A single phenylalanine stands out in the site considered here, on a bacterial target identified only as cytoplasmic protein. It sits on a strand, and the site extends from there across a loop to a helix bearing glycines and glutamates. All structures here are computed, and every verdict on binding is a prediction drawn from a modeled interface, not a measurement.

Target sequence: MKAVKIPYDQLSPGALHGVLEEFVTRDGTDYGEVEIPVETKIAQVLAQFRSGKAVIVFDQETESCTILRIDDPLVKTLG

Starting minibinder, 91 residues: SPELEILLKISLNMGKELEKYLEEAEEAPVEEVEIKAYKIYDKYIKILRNTVKNEGIAEELAKAIRALFRTDLRYQLKKFRKRKAAKAANQ

Folding the sequences together gives this model.
């Protein structure tokens, strides 16, 4: 099993928040971007989950969770 | 899938127990909290190994549980430290 889709709404609140926070803080502030508070970035990603546009994926090779858009080619291969 | 259901159930219960402990551990040093958190993790890894007899499948699920535990603990410790700092400032 190379990667697994994880339903965001079946994680504990702490695990969900932890995945979200790590995702939005991973790259830091892009040069030229207006600084957006972490909690605002988290809310934006949560809205993508609620609209069905994003999915959490556990990657076995990196042993980590990430967030992909539902239309990502990698997600299509997971079923 | 049965494997996904097992992963989600164990991870959810582990996260609930971790959160409950950290709510009750207001006075403990961070080092003691981390030790207890990993005892909770070890408990749920034992549950996983008793539930999933195929060792290869159990190892794969344990990797996912470890990843979810680490991120849950990181968030819970951040909240715990913030509460301790706020309490110290009020004294």

The binder works mainly through its third helix. Its Ala64 and Ala67 lie against the target's Phe58, its Leu68 meets the target's Leu11, and its Thr71, Asp72 and Tyr75 follow the target helix. Binder lysines and arginines pair with target glutamates, while the binder's first helix rests on the loop. Each mutant is made from the best design so far, the incumbent, and compared with it.

The first mutant combines L8F and Y75W, and is predicted to bind about as tightly as the start. In the binder's first helix, Phe8 keeps leucine's contacts with target Pro7 and Gln10 and adds Ile6. The tryptophan covers target Gly14 and His17, as tyrosine does. The extra bulk brings no evident net gain, and neither substitution is kept.

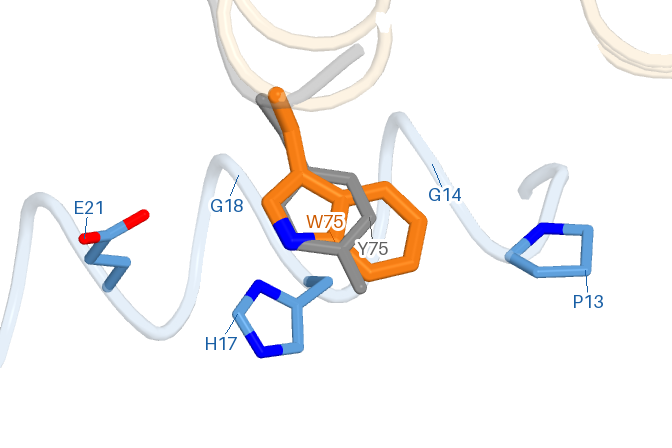
Y75W beside target Gly14, His17 and Glu21, with the old side chain gray, the new one orange and target residues blue. In every panel, a dashed line is a polar contact in that particular model; the discussion ignores those that don't recur across predictions.

L68Y is expected to reduce affinity sharply. The binder's Leu68 normally rests against target Leu11, and with tyrosine there the complex cannot be modeled reliably. A large ring with a polar tip probably fits this nonpolar spot poorly.

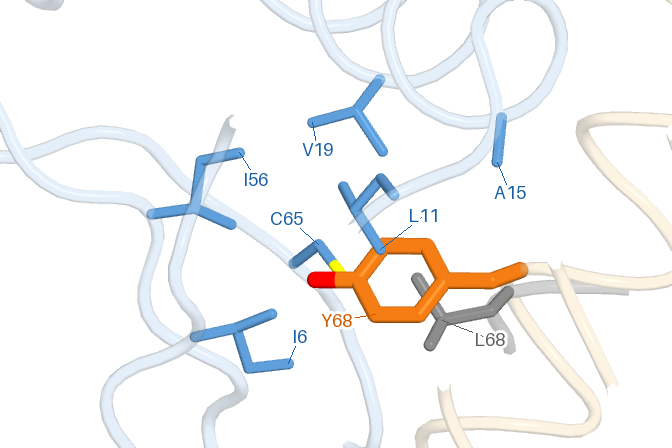
L68Y among target Ile6, Leu11, Val19 and Cys65.

With D72A, the design is predicted to bind more weakly. The binder's Asp72 hydrogen-bonds to target Ser12 and touches Gly14 and Ala15, whereas alanine retains only Ala15. Carboxylates suit the start of a helix, where backbone NH groups lack partners, so the aspartate may be supplying a polar match that a methyl group cannot.

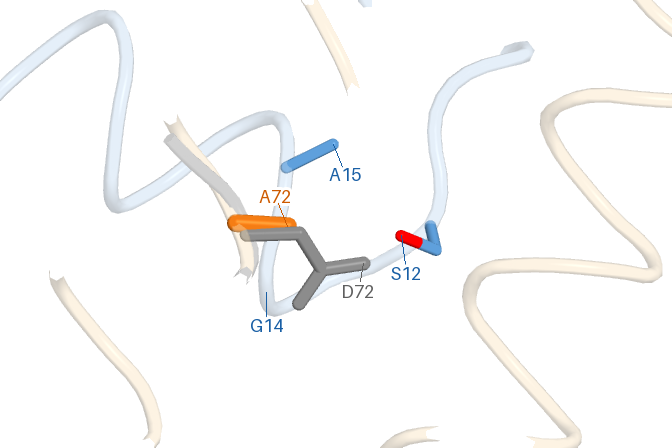
D72A with target Ser12, Gly14 and Ala15.

E60L is expected to leave affinity about unchanged. Glu60, in the binder's third helix, only grazes target Met1 and Gln60. Leucine settles against both and reaches target Val4 and Phe58 too, so more contact need not mean a better design.

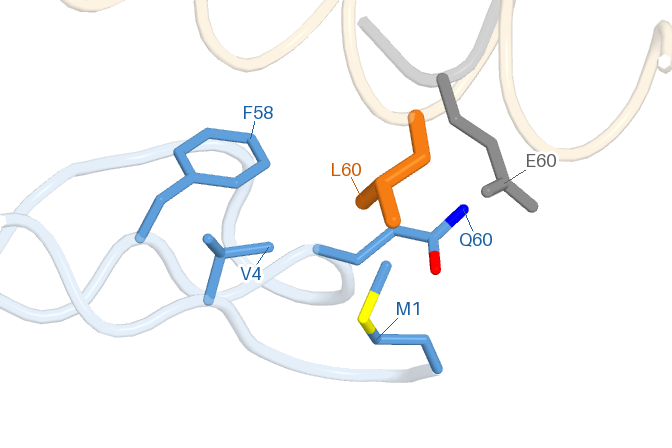
E60L near target Met1, Val4, Phe58 and Gln60.

The substitution Y75R is expected to hurt badly. The binder's Tyr75 lies over target Gly14 and His17, but the arginine mutant has no dependable placement. Glycine leaves the helix backbone exposed, and a flat ring plausibly covers it better than a flexible, charged chain.

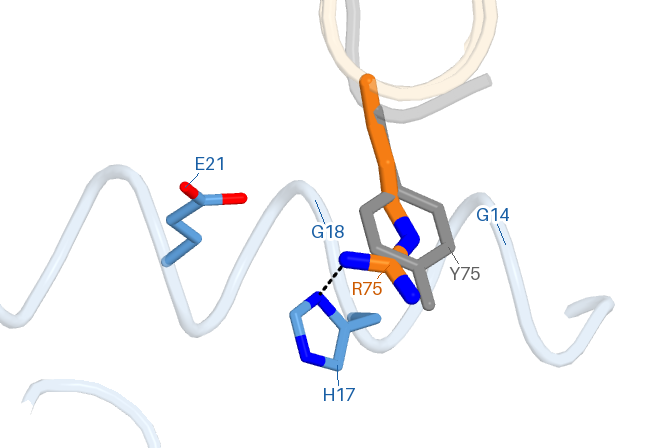
Y75R facing target Gly14, His17, Gly18 and Glu21.

The T71N mutant is predicted to bind much more tightly. The binder's Thr71 touches target Ala15 and Gly18, and hydrogen-bonds to Glu22 and the backbone of Gly18 and Val19. Asparagine lies against Gly18 and Val19 without those bonds. Elsewhere, binder Lys63 gains contact with target Phe58, and binder Leu68 with target Cys65. The third helix may seat better overall, though the contacts do not fully explain so large a gain. This mutant becomes the incumbent.

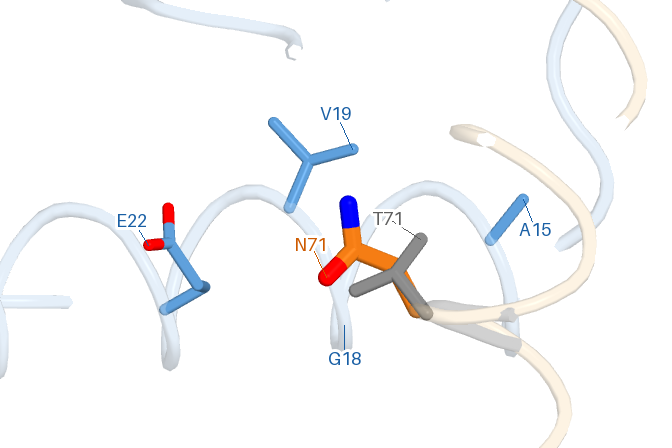
T71N with target Ala15, Gly18, Val19 and Glu22.

Together, A67K and Y75S are expected to reduce affinity greatly. The binder's Lys67 keeps alanine's contact with target Phe58 and adds a salt bridge to Glu22, while its Ser75 still touches target Gly14 and hydrogen-bonds to His17. However, binder Arg66 loses its salt bridge to target Glu63, and binder Leu68 and Asn71 part from target Cys65 and Val19. Either the missing ring or crowding by lysine could be responsible.

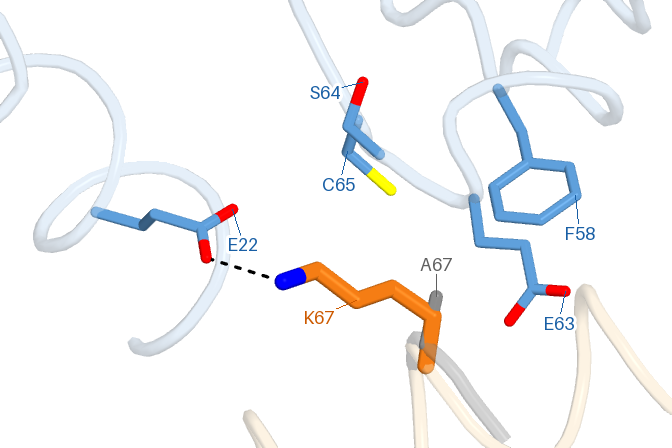
A67K near target Glu22, Phe58 and Glu63.

Q76R is expected to hurt. The binder's Gln76 sits at the rim, just brushing target Gly14, and arginine merely skims Gly14 and Ser12. Such faint contacts leave the loss unexplained.

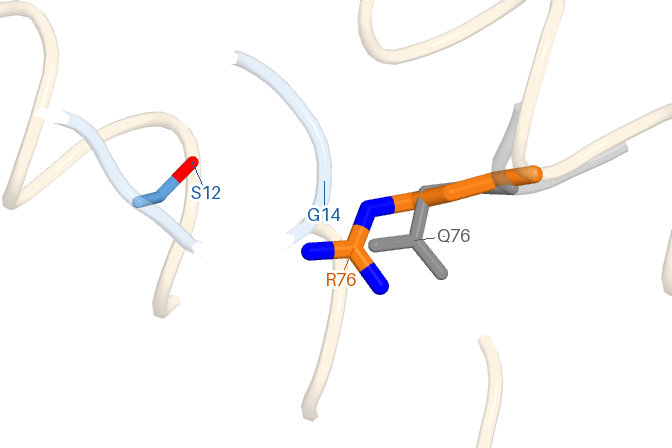
Q76R beside target Ser12 and Gly14.

A mutant carrying E60S and K63R is predicted to bind more weakly. Arginine preserves the binder lysine's contact with target Phe58 and its salt bridge to target Glu63. In the incumbent, binder Glu60 rests on target Met1 and Gln60, and serine gives up nearly all of this. That may be the cost, but neither substitution is tested alone.

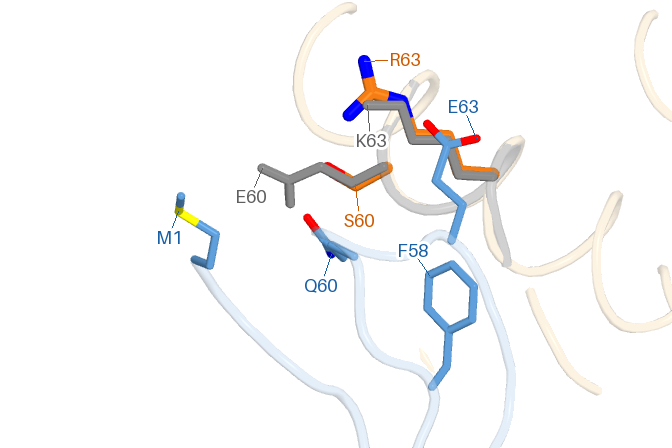
E60S and K63R with target Met1, Phe58, Gln60 and Glu63.

Pairing L68G with D72M is expected to hurt severely, and no trustworthy bound arrangement emerges. Glycine removes the side chain that meets target Leu11 and Cys65, and it tends to loosen helices. Methionine cannot reproduce aspartate's hydrogen bond to target Ser12. Both changes may contribute.

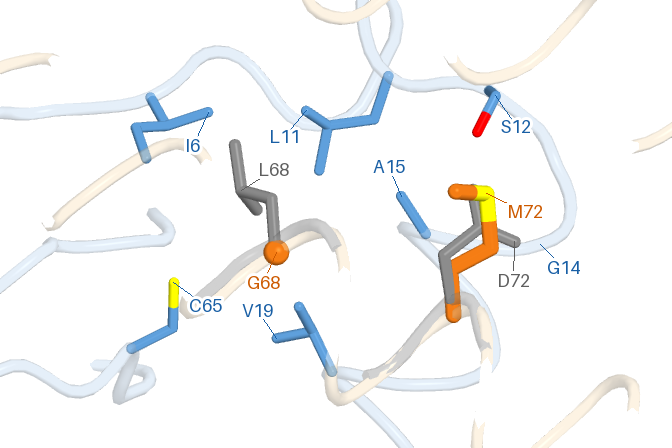
L68G and D72M laid onto the earlier design's pose, near target Leu11, Ser12, Ala15 and Cys65.

With Y75N, the binder is predicted to bind far more weakly, and its position on the target becomes uncertain. Asparagine offers little surface to replace the ring over target Gly14 and His17. Since tryptophan is tolerated here and arginine is not, an aromatic face seems to matter more than length.

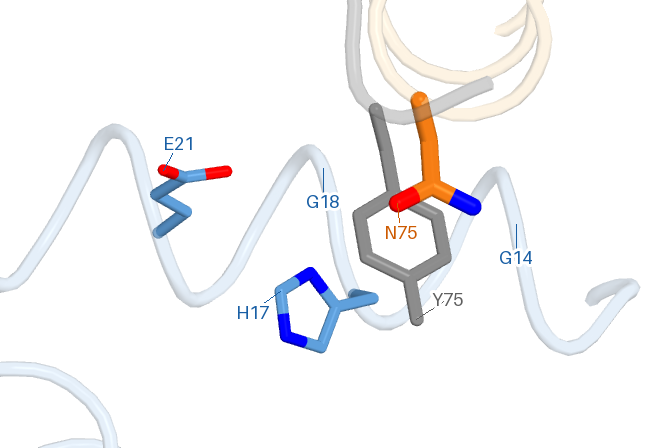
Y75N opposite target Gly14, His17, Gly18 and Glu21.

A64L with D72V is expected to reduce affinity steeply. No reliable complex is available to inspect, but leucine may be too bulky where the binder's Ala64 meets target Phe58. Valine, meanwhile, removes the carboxylate that bonds to target Ser12. The two effects cannot be separated.

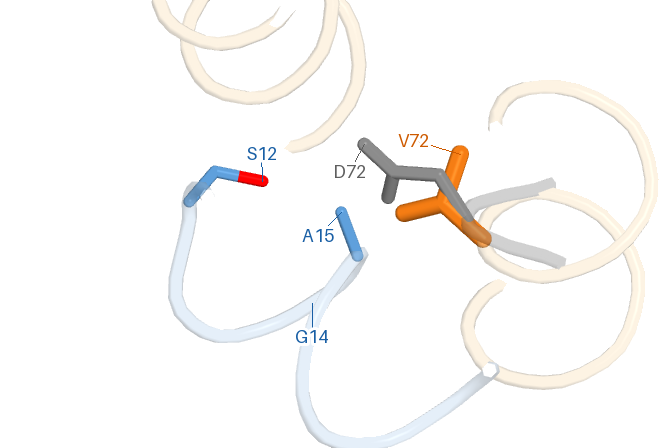
D72V beside target Ser12, Gly14 and Ala15.

E60W is expected neither to help nor to hurt. Tryptophan trades glutamate's contact with target Met1 for Val4 and stays against Gln60, while binder Arg66 loses its salt bridge to target Glu63. As with leucine, hydrophobic bulk here earns nothing overall.

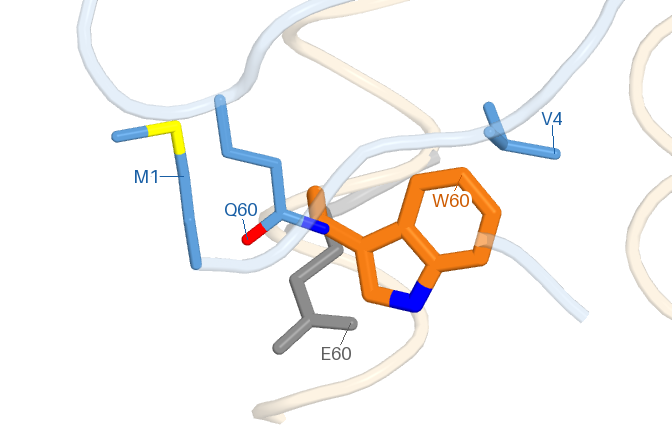
E60W near target Met1, Val4 and Gln60.

The combination of L4Y and A64P is expected to enhance affinity. In the binder's first helix, Leu4 touches target Pro7. Tyrosine instead lies along target Val4 and Lys5 and hydrogen-bonds to the Lys5 backbone, a natural fit for a ring with a polar tip. Proline, which is compact, keeps alanine's contact with target Phe58. Some packing against target Gln10, Gln60 and Glu63 is lost elsewhere. The new hydrogen bond is an appealing explanation, but neither substitution can take sole credit. Both join T71N in the new incumbent.

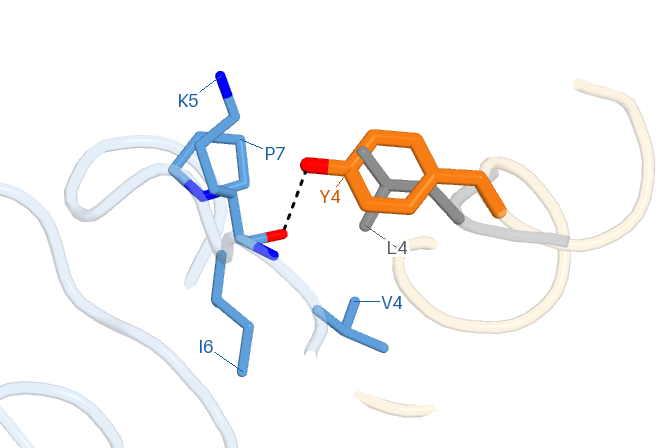
L4Y alongside target Val4, Lys5, Ile6 and Pro7.

On this background, Y75W alone is predicted to bind about as tightly as the incumbent. The larger ring keeps target Gly14 and His17 and extends to Gly18 and Glu21. Tyrosine apparently supplies enough aromatic surface already, and it stays.

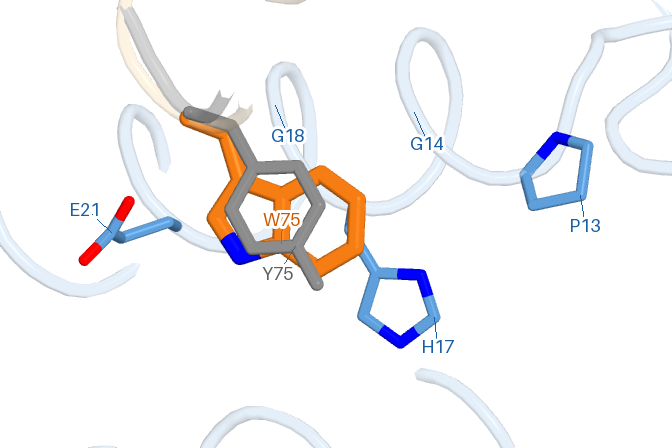
Y75W with target Gly14, His17, Gly18 and Glu21.

L68M is expected to reduce affinity. The binder's Leu68 now nestles among target Ile6, Leu11 and Cys65, whereas methionine reaches only Ile6. Both side chains are nonpolar and similar in size, which suggests that leucine's branched shape matters.

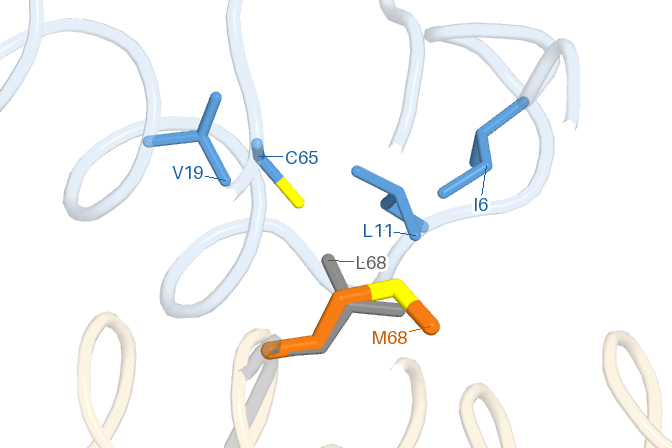
L68M among target Ile6, Leu11, Val19 and Cys65.

For K16R, no appreciable change in affinity is expected. Lysine and arginine at this position in the binder's first helix carry the same charge and scarcely reach target Ser12. The incumbent stands.

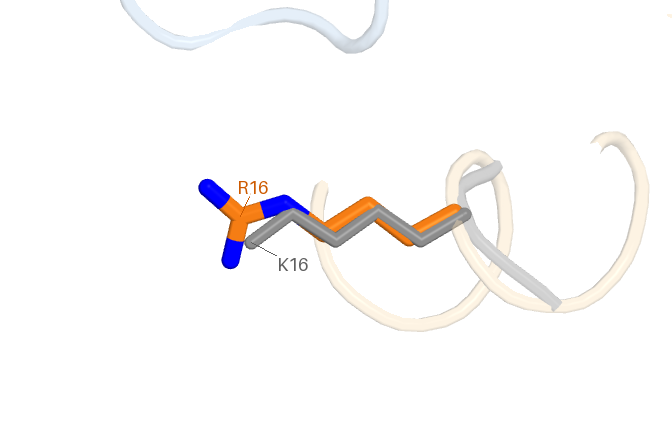
K16R, with no target residue close enough to be drawn.

The best design overall carries L4Y, A64P and T71N, and is predicted to bind much more tightly than the start, with a confidently modeled interface.

Final sequence: SPEYEILLKISLNMGKELEKYLEEAEEAPVEEVEIKAYKIYDKYIKILRNTVKNEGIAEELAKPIRALFRNDLRYQLKKFRKRKAAKAANQ

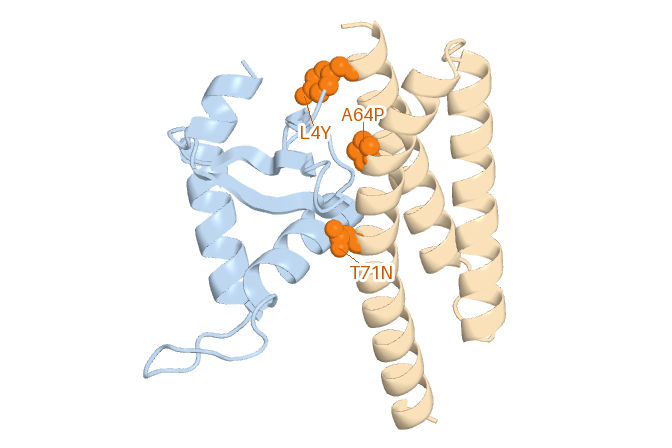
The final complex, with the target pale blue, the binder pale orange and the side chains changed by L4Y, A64P and T71N as orange spheres.

Against this target, the predictions favor a closely fitted third helix. They call for leucine at binder position 68, against target Ile6, Leu11 and Cys65, and for asparagine over threonine at 71, against target Gly18 and Val19. They also favor aspartate at 72, by the start of the target helix, and an aromatic ring at 75, over target Gly14 and His17. Binder Tyr4 and Pro64 are favored as a pair. The best model keeps compact residues at binder positions 64 and 67 against target Phe58, with binder Arg66 and Lys78 paired to target Glu63 and Glu21.

The predictions argue against reshaping binder position 68, removing the carboxylate at 72, giving up the ring at 75 or placing arginine at 76. Extra hydrophobic bulk at 60, or a larger ring at 75, is tolerated but brings no expected gain.